# Antibody Fv mutations against a bacterial DUF721 domain-containing protein

Target, a DUF721 domain-containing protein: MSSDKNINPLNQLVEQFAASRGLTELYILGEIQYYWEDLLGKAFAKQVQAIRLKDKKLYLTTQSASHRMELEIRKNEIKDLINAKIGKGIVVSEVVIR

Starting Fv, numbered sequentially along each chain: VH: QVQLVQSGAEVRKPGASVKVSCKASGDTFDNKAVSWVRQAPGQGLEWMGSILIALGAPAYAQKFQGRVTITADESTSTAYMELSSLRSEDTAIYYCARYIYGLPDSISWGKGTLVTVSS VL: DIQMTQSPSTLSASIGDRVTITCRASEGIYDRLAWYQQKPGKAPKLLIYKASRLQSGAPSRFSGSGSGTDFTLTISSLQPDDFATYYCQQDYGAKWTFGGGTKLEIK

Predicted structure:
């Protein structure tokens, strides 16, 4: 069984720059967004948007009532998928649905 | 919907400076970015620099380092590009492009701002 | 800065032809490549992102391929609306680079 657990390496200068400016979470949000379809599948990912990461809280939005209900059920699964994919420990501790 | 509004056309003399604005309203993403791209008549697209609006520190193309200053006002979701020491070769259409860092398909382009540098 | 070498600079083709445009990066950029179409007097329009993903609303006759340093844009059956200039663009890291462009002329 083959799985793609690694993300593309980020440009080291961009990562160092973000960390030095205290904006590491904006950088991590971009990584979550870049792999969003890989994490959640194309259909679901198109209906749900990651818009903010602050204090390890990932904020998601959707205009679909059915997808909102599915998000509430899947909050912990989504958190675990993200942390596993990014591979840098716990970068998301909570999913918040707006 | 993201709405992009660029400032109007400018005419300048060689040696002057010009500052173009780009307001990118209509979204709530924290990692919004603006790139500045110019195109001289009959020429290709040329990236000048980018800024993450919340980050406040831009990246510049080597060609423009020292002449271009890109800034942002997060409270109004507006980016600015200032090009100094203008030459006739700087006559071009200056585009802003807004995107979400991490979402390459999120890109939207402004209509462009014509800057004419003539003596 | 990463250099993007695009070829050919000008391409003449007939309606219905299969057209291929190539782009080469001076260093590996993974899949962080976009293709744009631009018509005179208009802003660039995104066609392909992540090397091979078709932008919403772009015609399905456009496709992209490649990774690393070598990338290709293909138009499977050229249409009159496809007369334009095409640019590749890398977005690896904090900086962008455009290729020099390919002017596609309809015979």
């Amino acid at each position: 069984m083959s799985s793609d657990k690694n993300i593309n390496p980020l440009n080291q200068l961009v990562e160092q720059f973000a960390a030095s400016r205290g904006l590491t979470e904006l950088y991590i949000l971009g990584e979550i967004q870049y792999y969003w379809e890989d994490l959640l599948g194309k259909a679901f990912a198109k209906q749900v948007q990651a818009i903010r990461l602050k204090d390890k809280k990932l904020y998601l939005t959707t205009q679909s009532a059915s997808h909102r209900m599915e998000l509430e059920i899947r909050k912990n699964e989504i958190k675990d998928l993200i942390n596993a994919k990014i591979g840098k420990g716990i970068v998301v501790s909570e999913v918040v649905i707006r | 919907q993201v709405q992009l509004v660029q400032s109007g056309a400018e005419v300048r003399k060689p040696g002057a400076s010009v500052k173009v604005s780009c307001k990118a309203s209509g979204d709530t993403f924290d990692n919004k970015a603006v790139s500045w791209v110019r195109q001289a008549p009959g020429q290709g697209l040329e990236w000048m620099g980018s800024i993450l609006i919340a980050l406040g520190a831009p990246a510049y193309a080597q060609k423009f380092q020292g002449r271009v200053t890109i800034t942002a006002d997060e409270s109004t979701s507006t980016a600015y590009m200032e090009l100094s020491s203008l030459r006739s070769e700087d006559t071009a259409i200056y585009y802003c492009a807004r995107y979400i860092y991490g979402l390459p398909d999120s890109i939207s382009w402004g209509k462009g701002t014509l800057v004419t540098v003539s003596s | 800065d990463i250099q993007m070498t695009q070829s050919p600079s000008t391409l003449s083709a007939s309606i219905g032809d299969r057209v291929t445009i190539t782009c080469r990066a001076s260093e590996g950029i993974y899949d962080r490549l976009a293709w744009y179409q631009q018509k005179p007097g208009k802003a660039p329009k995104l066609l392909i992102y992540k090397a091979s993903r078709l932008q919403s609303g772009a015609p399905s006759r456009f496709s992209g391929s490649g990774s690393g340093t070598d990338f290709t844009l293909t138009i499977s059956s050229l249409q009159p609306d496809d007369f334009a200039t095409y640019y590749c663009q890398q977005d690896y890291g904090a900086k962008w680079t455009f290729g020099g462009g390919t002017k596609l002329e309809i015979k």

Every structure and binding effect here is a computational prediction, not a measurement.

## Design 1: light-chain R to E at position 32

One would expect this variant to bind far more weakly than the starting design. In CDR-L1, R32 forms a salt bridge with target E31 and lies against Y34. Glutamate would put like charges together, which may be why no reliable pose emerges.

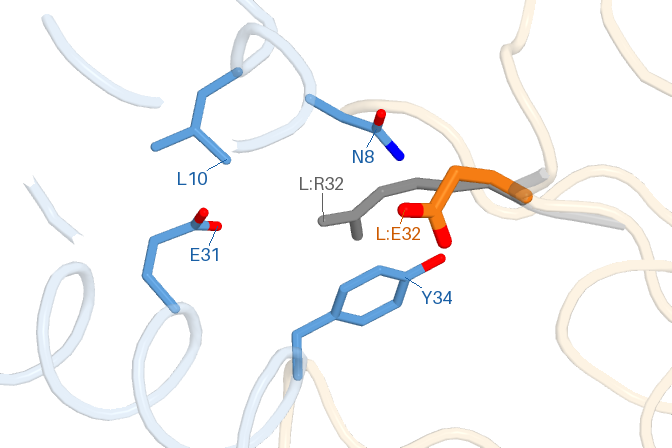
Light-chain R to E at position 32, overlaid on the earlier pose near N8, E31 and Y34, with the old side chain gray, the new orange and the target blue. Each close-up shows one of several predicted models, with close polar atoms joined by dashes; the text follows the consensus of the predictions, so the two can differ.

## Design 2: heavy-chain G to A at position 56 and G to D at position 102

Flagging this pair as probably far looser than the starting design. G56 in CDR-H2 only grazes target R21, while G102 in CDR-H3 hydrogen-bonds to Y34, backbone to backbone. Such a close approach may leave little room for a side chain, but the pose is uncertain and neither mutation is isolated.

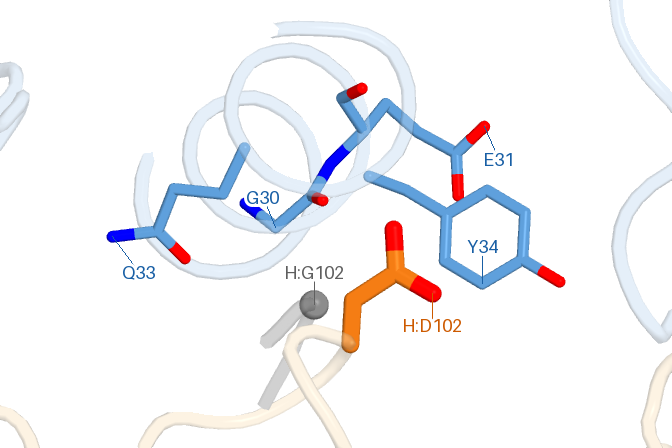
Heavy-chain G to D at position 102, overlaid on the earlier pose near target E31, Q33 and Y34.

## Design 3: heavy-chain Y to S at position 101 and L to V at position 103

This CDR-H3 change is predicted to hurt binding badly. Y101 rests on target G30, whereas serine only brushes G30 and Q33, and the pose shifts. Valine keeps the leucine's contact with Q33. Lost bulk at 101 is a plausible cause, though both side chains shrink together.

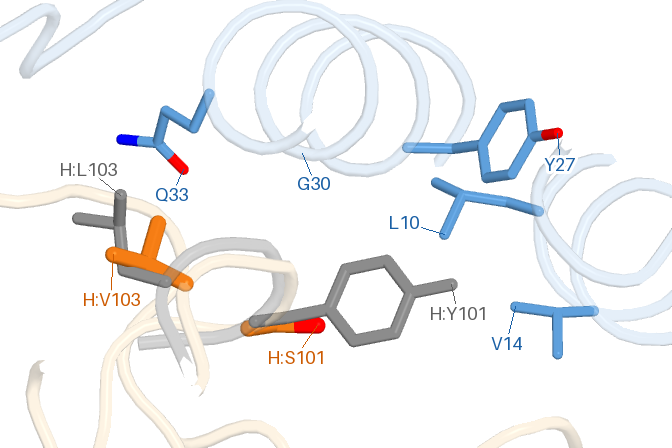
Heavy-chain Y to S at position 101 and L to V at position 103, near target Y27, G30 and Q33.

## Design 4: heavy-chain F to P at position 29 and D to V at position 30

One would expect much weaker binding than with the starting design. These CDR-H1 residues hold a target strand: F29 covers Q49 and I51, while D30 makes a backbone hydrogen bond with I51 and a salt bridge with R52. The variant has no dependable pose. Proline's rigid backbone, the lost ring or the lost charge could each contribute.

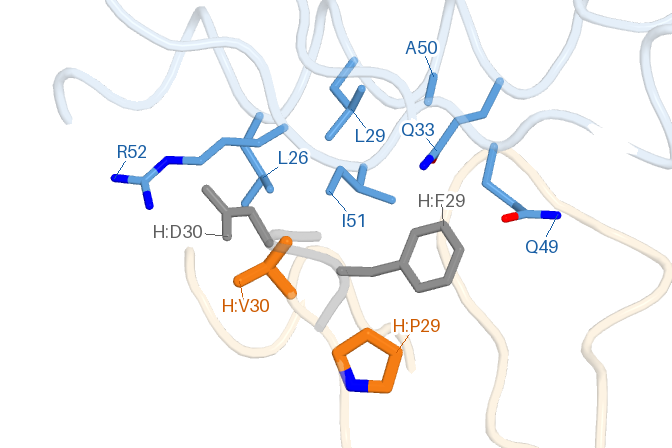
Heavy-chain F to P at position 29 and D to V at position 30, near target Q49, I51 and R52.

## Design 5: heavy-chain G to V at position 102 and light-chain Y to E at position 30

Flagging these two as probably far looser than the starting design. Branched valine could crowd the backbone bond between G102 and target Y34, while glutamate replaces a CDR-L1 ring that leans on target P9. The model cannot place this variant with confidence, and either mutation could be responsible.

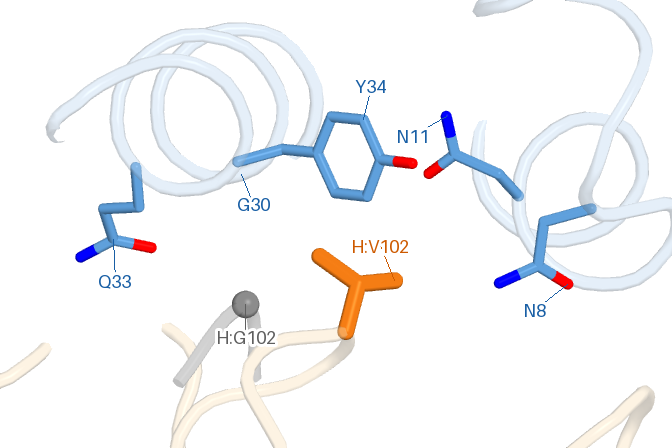
Heavy-chain G to V at position 102, near target G30, Q33 and Y34.

## Design 6: heavy-chain D to T at position 30

The change is predicted to hurt binding severely. Threonine still touches target R52 and hydrogen-bonds to the backbone of I51, but the salt bridge is gone. New CDR-H2 contacts with target G22, L23 and Y27 do not compensate, suggesting that the negative charge matters.

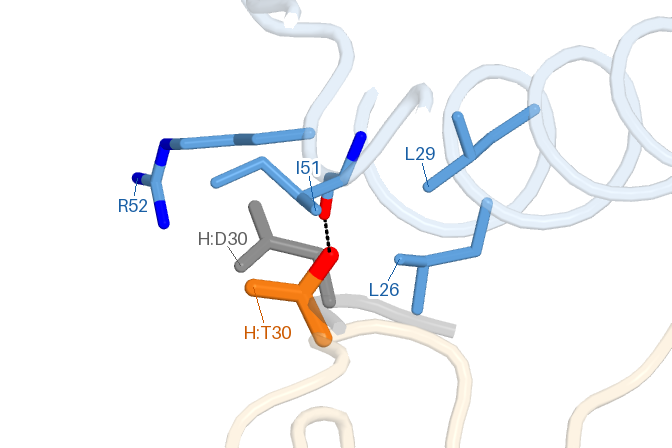
Heavy-chain D to T at position 30, near target I51 and R52.

## Design 7: heavy-chain N to D at position 31 and light-chain Y to N at position 49

One would expect this variant to bind far more weakly than the starting design. N31 in CDR-H1 sits against target L29 and hydrogen-bonds to Q33. Aspartate loses the amide donor and brings a charge beside a leucine. Framework Y49 has no stable target contact but could support nearby loops. With no trustworthy pose, the cause stays open.

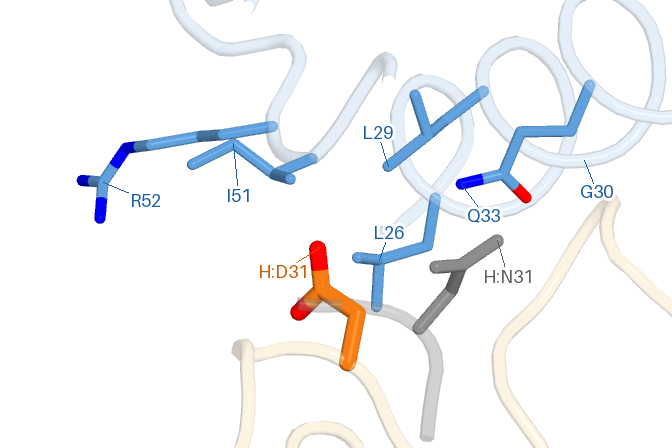
Heavy-chain N to D at position 31, overlaid on the earlier pose near target L26, L29 and Q33.

## Design 8: heavy-chain G to W at position 56

Flagging this mutation as probably much looser than the starting design. Glycine's faint contact with target R21 disappears, and tryptophan finds no lasting replacement. That hardly explains so large a drop; perhaps CDR-H2 needs a backbone shape that favors glycine.

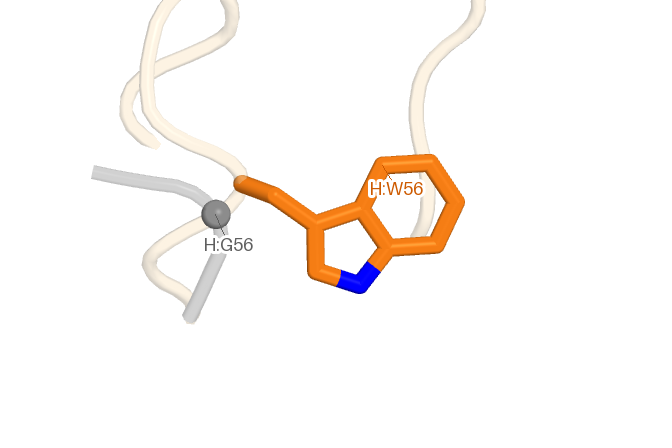
Heavy-chain G to W at position 56, with no target residue close enough to draw.

## Design 9: heavy-chain Y to W at position 101

This change is predicted to be neutral for binding. The larger ring rests on target Y27 instead of G30, and light-chain R53 gains a salt bridge with target D38. The new contacts bring no net benefit, so the starting design stays.

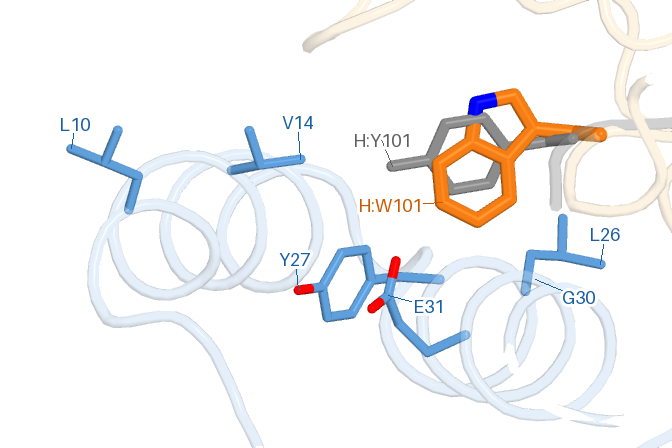
Heavy-chain Y to W at position 101, near target Y27, G30 and E31.

## Design 10: heavy-chain Y to L at position 101

One would expect this variant to bind more tightly than the starting design, and it becomes the best design so far. Leucine also trades target G30 for Y27, but here the pose shifts. Heavy-chain N31 picks up target L26, L52 picks up Y27, and L55 picks up G22. A medium-sized nonpolar side chain may let these loops settle against the helix better than a large ring does.

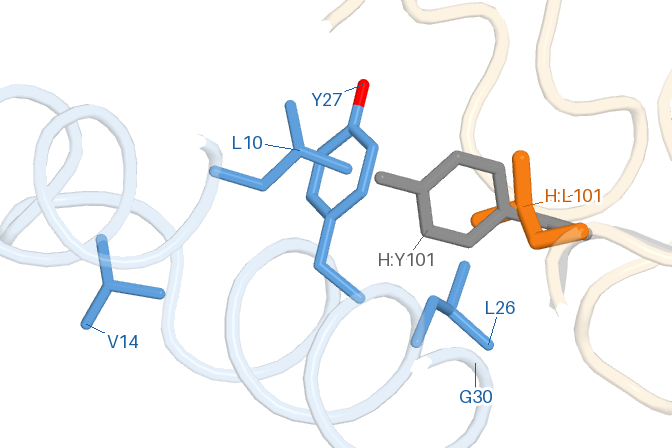
Heavy-chain Y to L at position 101, near target L26, Y27 and G30.

## Design 11: heavy-chain I to V at position 100 and light-chain A to I at position 94

Flagging this pair as probably indistinguishable from the best design so far. In CDR-H3, both isoleucine and valine merely skim target Q33. In CDR-L3, isoleucine reaches target L13, F17 and Y27 where alanine has no steady partner, and heavy-chain F29 adds target A50. The extra packing yields no predicted gain, and neither mutation is kept.

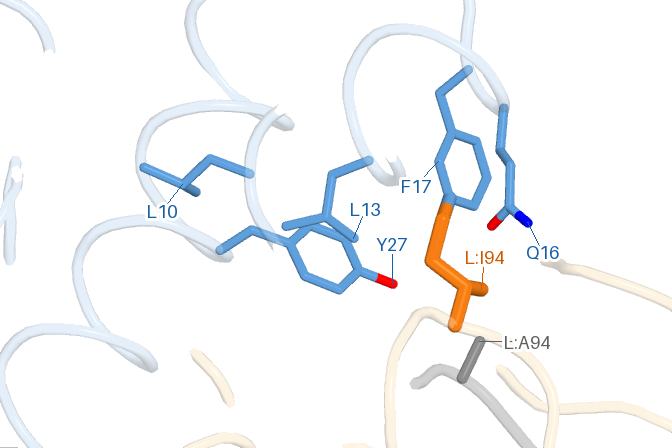
Light-chain A to I at position 94, near target L13, F17 and Y27.

## Design 12: light-chain R to E at position 32, with heavy-chain L101

The change is predicted to hurt binding greatly in this background too. R32 now hydrogen-bonds to target Y35 as well as contacting E31 and Y34, and glutamate holds none of them. The pose shifts: heavy-chain L52 and L101 leave target Y27 for F17 and L13, respectively, and G102 loses a bond to Q33. Repulsion from E31 could be driving this.

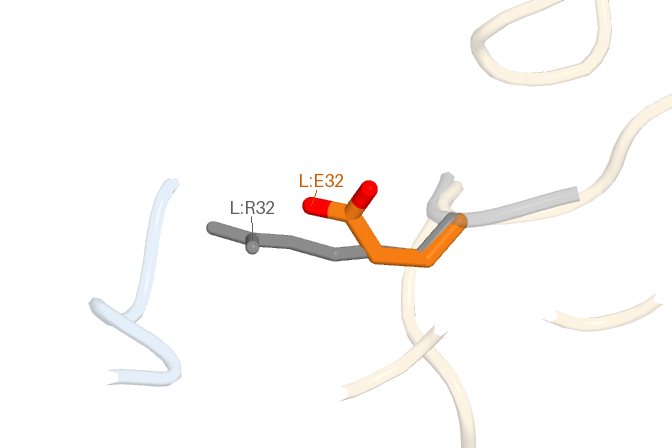
Light-chain R to E at position 32, with the old binder overlaid on the new pose and no target residue close enough to draw.

## Design 13: heavy-chain T to I at position 28 and F to Y at position 29

One would expect tighter binding than with the best design so far, and both mutations carry forward alongside L101. T28 hardly reaches target I51, whereas isoleucine packs against it. Tyrosine keeps the ring's contacts with Q49 and I51 and adds A50. Fuller coverage of this strand by CDR-H1 probably helps, though the credit cannot be divided here.

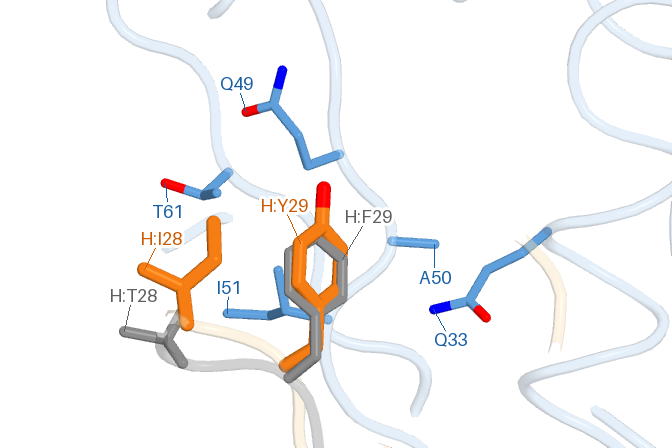
Heavy-chain T to I at position 28 and F to Y at position 29, near target Q49, A50 and I51.

## Design 14: light-chain R to V at position 32

Flagging this mutation as probably far looser than the best design so far. Valine loses the bonds to target E31 and Y35 and only grazes Y34, while heavy-chain L52 slips off target L26. Valine is uncharged, so avoiding repulsion is apparently not enough: arginine's reach and positive charge seem to matter.

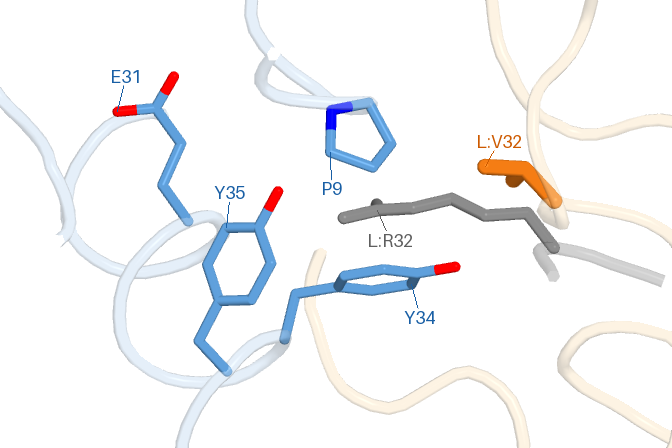
Light-chain R to V at position 32, near target E31, Y34 and Y35.

## Design 15: heavy-chain L to H at position 101 and light-chain E to H at position 27

This change is predicted to hurt binding relative to the best design so far. H101 still lies against target Y27, and position 27 in CDR-L1 has no steady target contact before or after. The contacts leave the drop unexplained. A polar ring may suit 101 less well than leucine, but that mutation is not isolated.

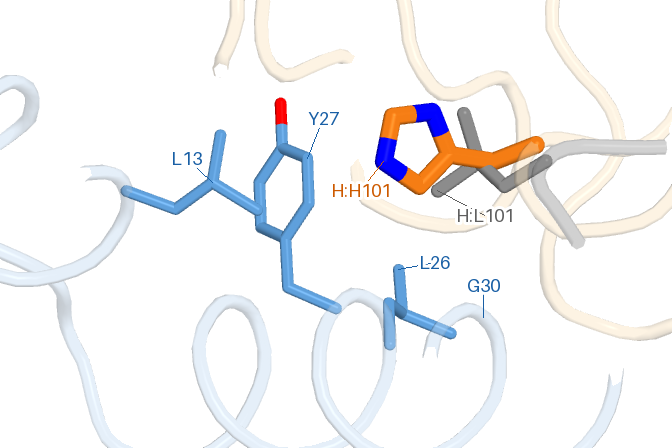
Heavy-chain L to H at position 101, near target L26, Y27 and G30.

## Design 16: light-chain Y to F at position 30

One would expect this variant to bind about as tightly as the best design so far, which stays. Y30 no longer has a stable target contact, and phenylalanine just brushes target N6. The hydroxyl looks dispensable, even though light-chain R32 loses its hydrogen bond to target Y35.

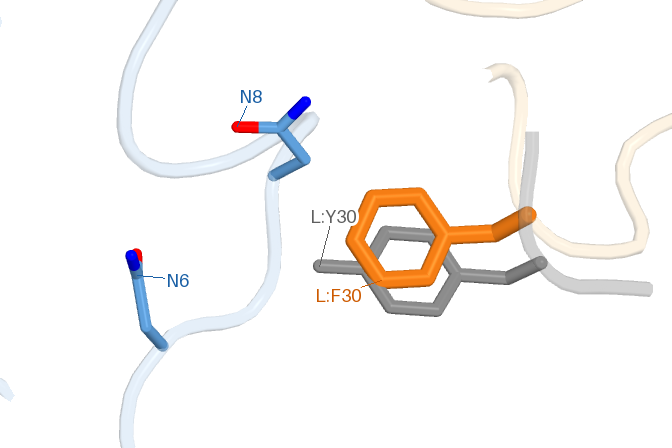
Light-chain Y to F at position 30, near target N6 and N8.

## Design 17: heavy-chain I to L at position 28

Flagging this mutation as probably far looser than the best design so far. Leucine is the same size as isoleucine but branches farther from the backbone, and it scarcely touches target I51. Light-chain R32 also loses its bond to target Y35, but that is tolerated in design 16, so shape at 28 is the likelier cause.

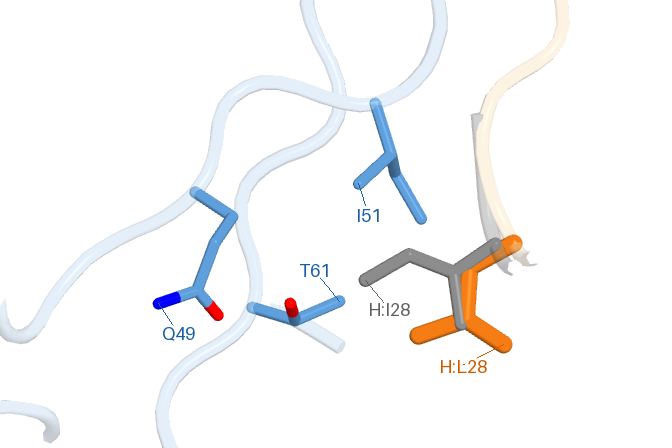
Heavy-chain I to L at position 28, near target Q49, I51 and T61.

## The overall best design

Design 13, with heavy-chain I28, Y29 and L101, is predicted to bind far better than the start, with a confidently modelled interface.

Its sequence: VH: QVQLVQSGAEVRKPGASVKVSCKASGDIYDNKAVSWVRQAPGQGLEWMGSILIALGAPAYAQKFQGRVTITADESTSTAYMELSSLRSEDTAIYYCARYILGLPDSISWGKGTLVTVSS VL: DIQMTQSPSTLSASIGDRVTITCRASEGIYDRLAWYQQKPGKAPKLLIYKASRLQSGAPSRFSGSGSGTDFTLTISSLQPDDFATYYCQQDYGAKWTFGGGTKLEIK

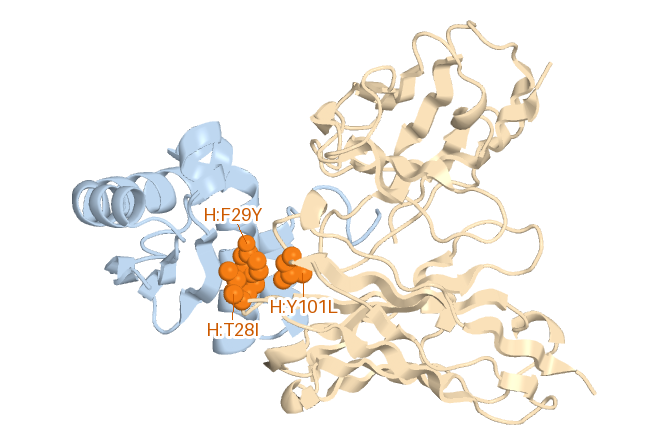
The whole final complex, with the target pale blue, the binder pale orange and side chains that differ from the start as orange spheres.

## What this target wants from a binder

The predictions favor two charge pairs: light-chain R32 with target E31, and heavy-chain D30 with target R52. Along the strand from Q49 to I51, they favor heavy-chain isoleucine at 28 with an aromatic ring at 29. Against the helix from G22 to Y27, they favor a medium-sized nonpolar side chain at heavy-chain 101, with L52 and L55 packing alongside.

Target Q33 and Y34 form the other hub, held by heavy-chain N31 and G102 through P104, plus light-chain D31, R32 and K50. Keeping N31 and G102 looks prudent, though both are changed only in pairs.

The predictions argue against removing either charge pair, putting tryptophan in place of heavy-chain G56, or treating leucine and isoleucine as interchangeable at heavy-chain 28. Extra contacts alone, as with heavy-chain W101, need not improve predicted binding.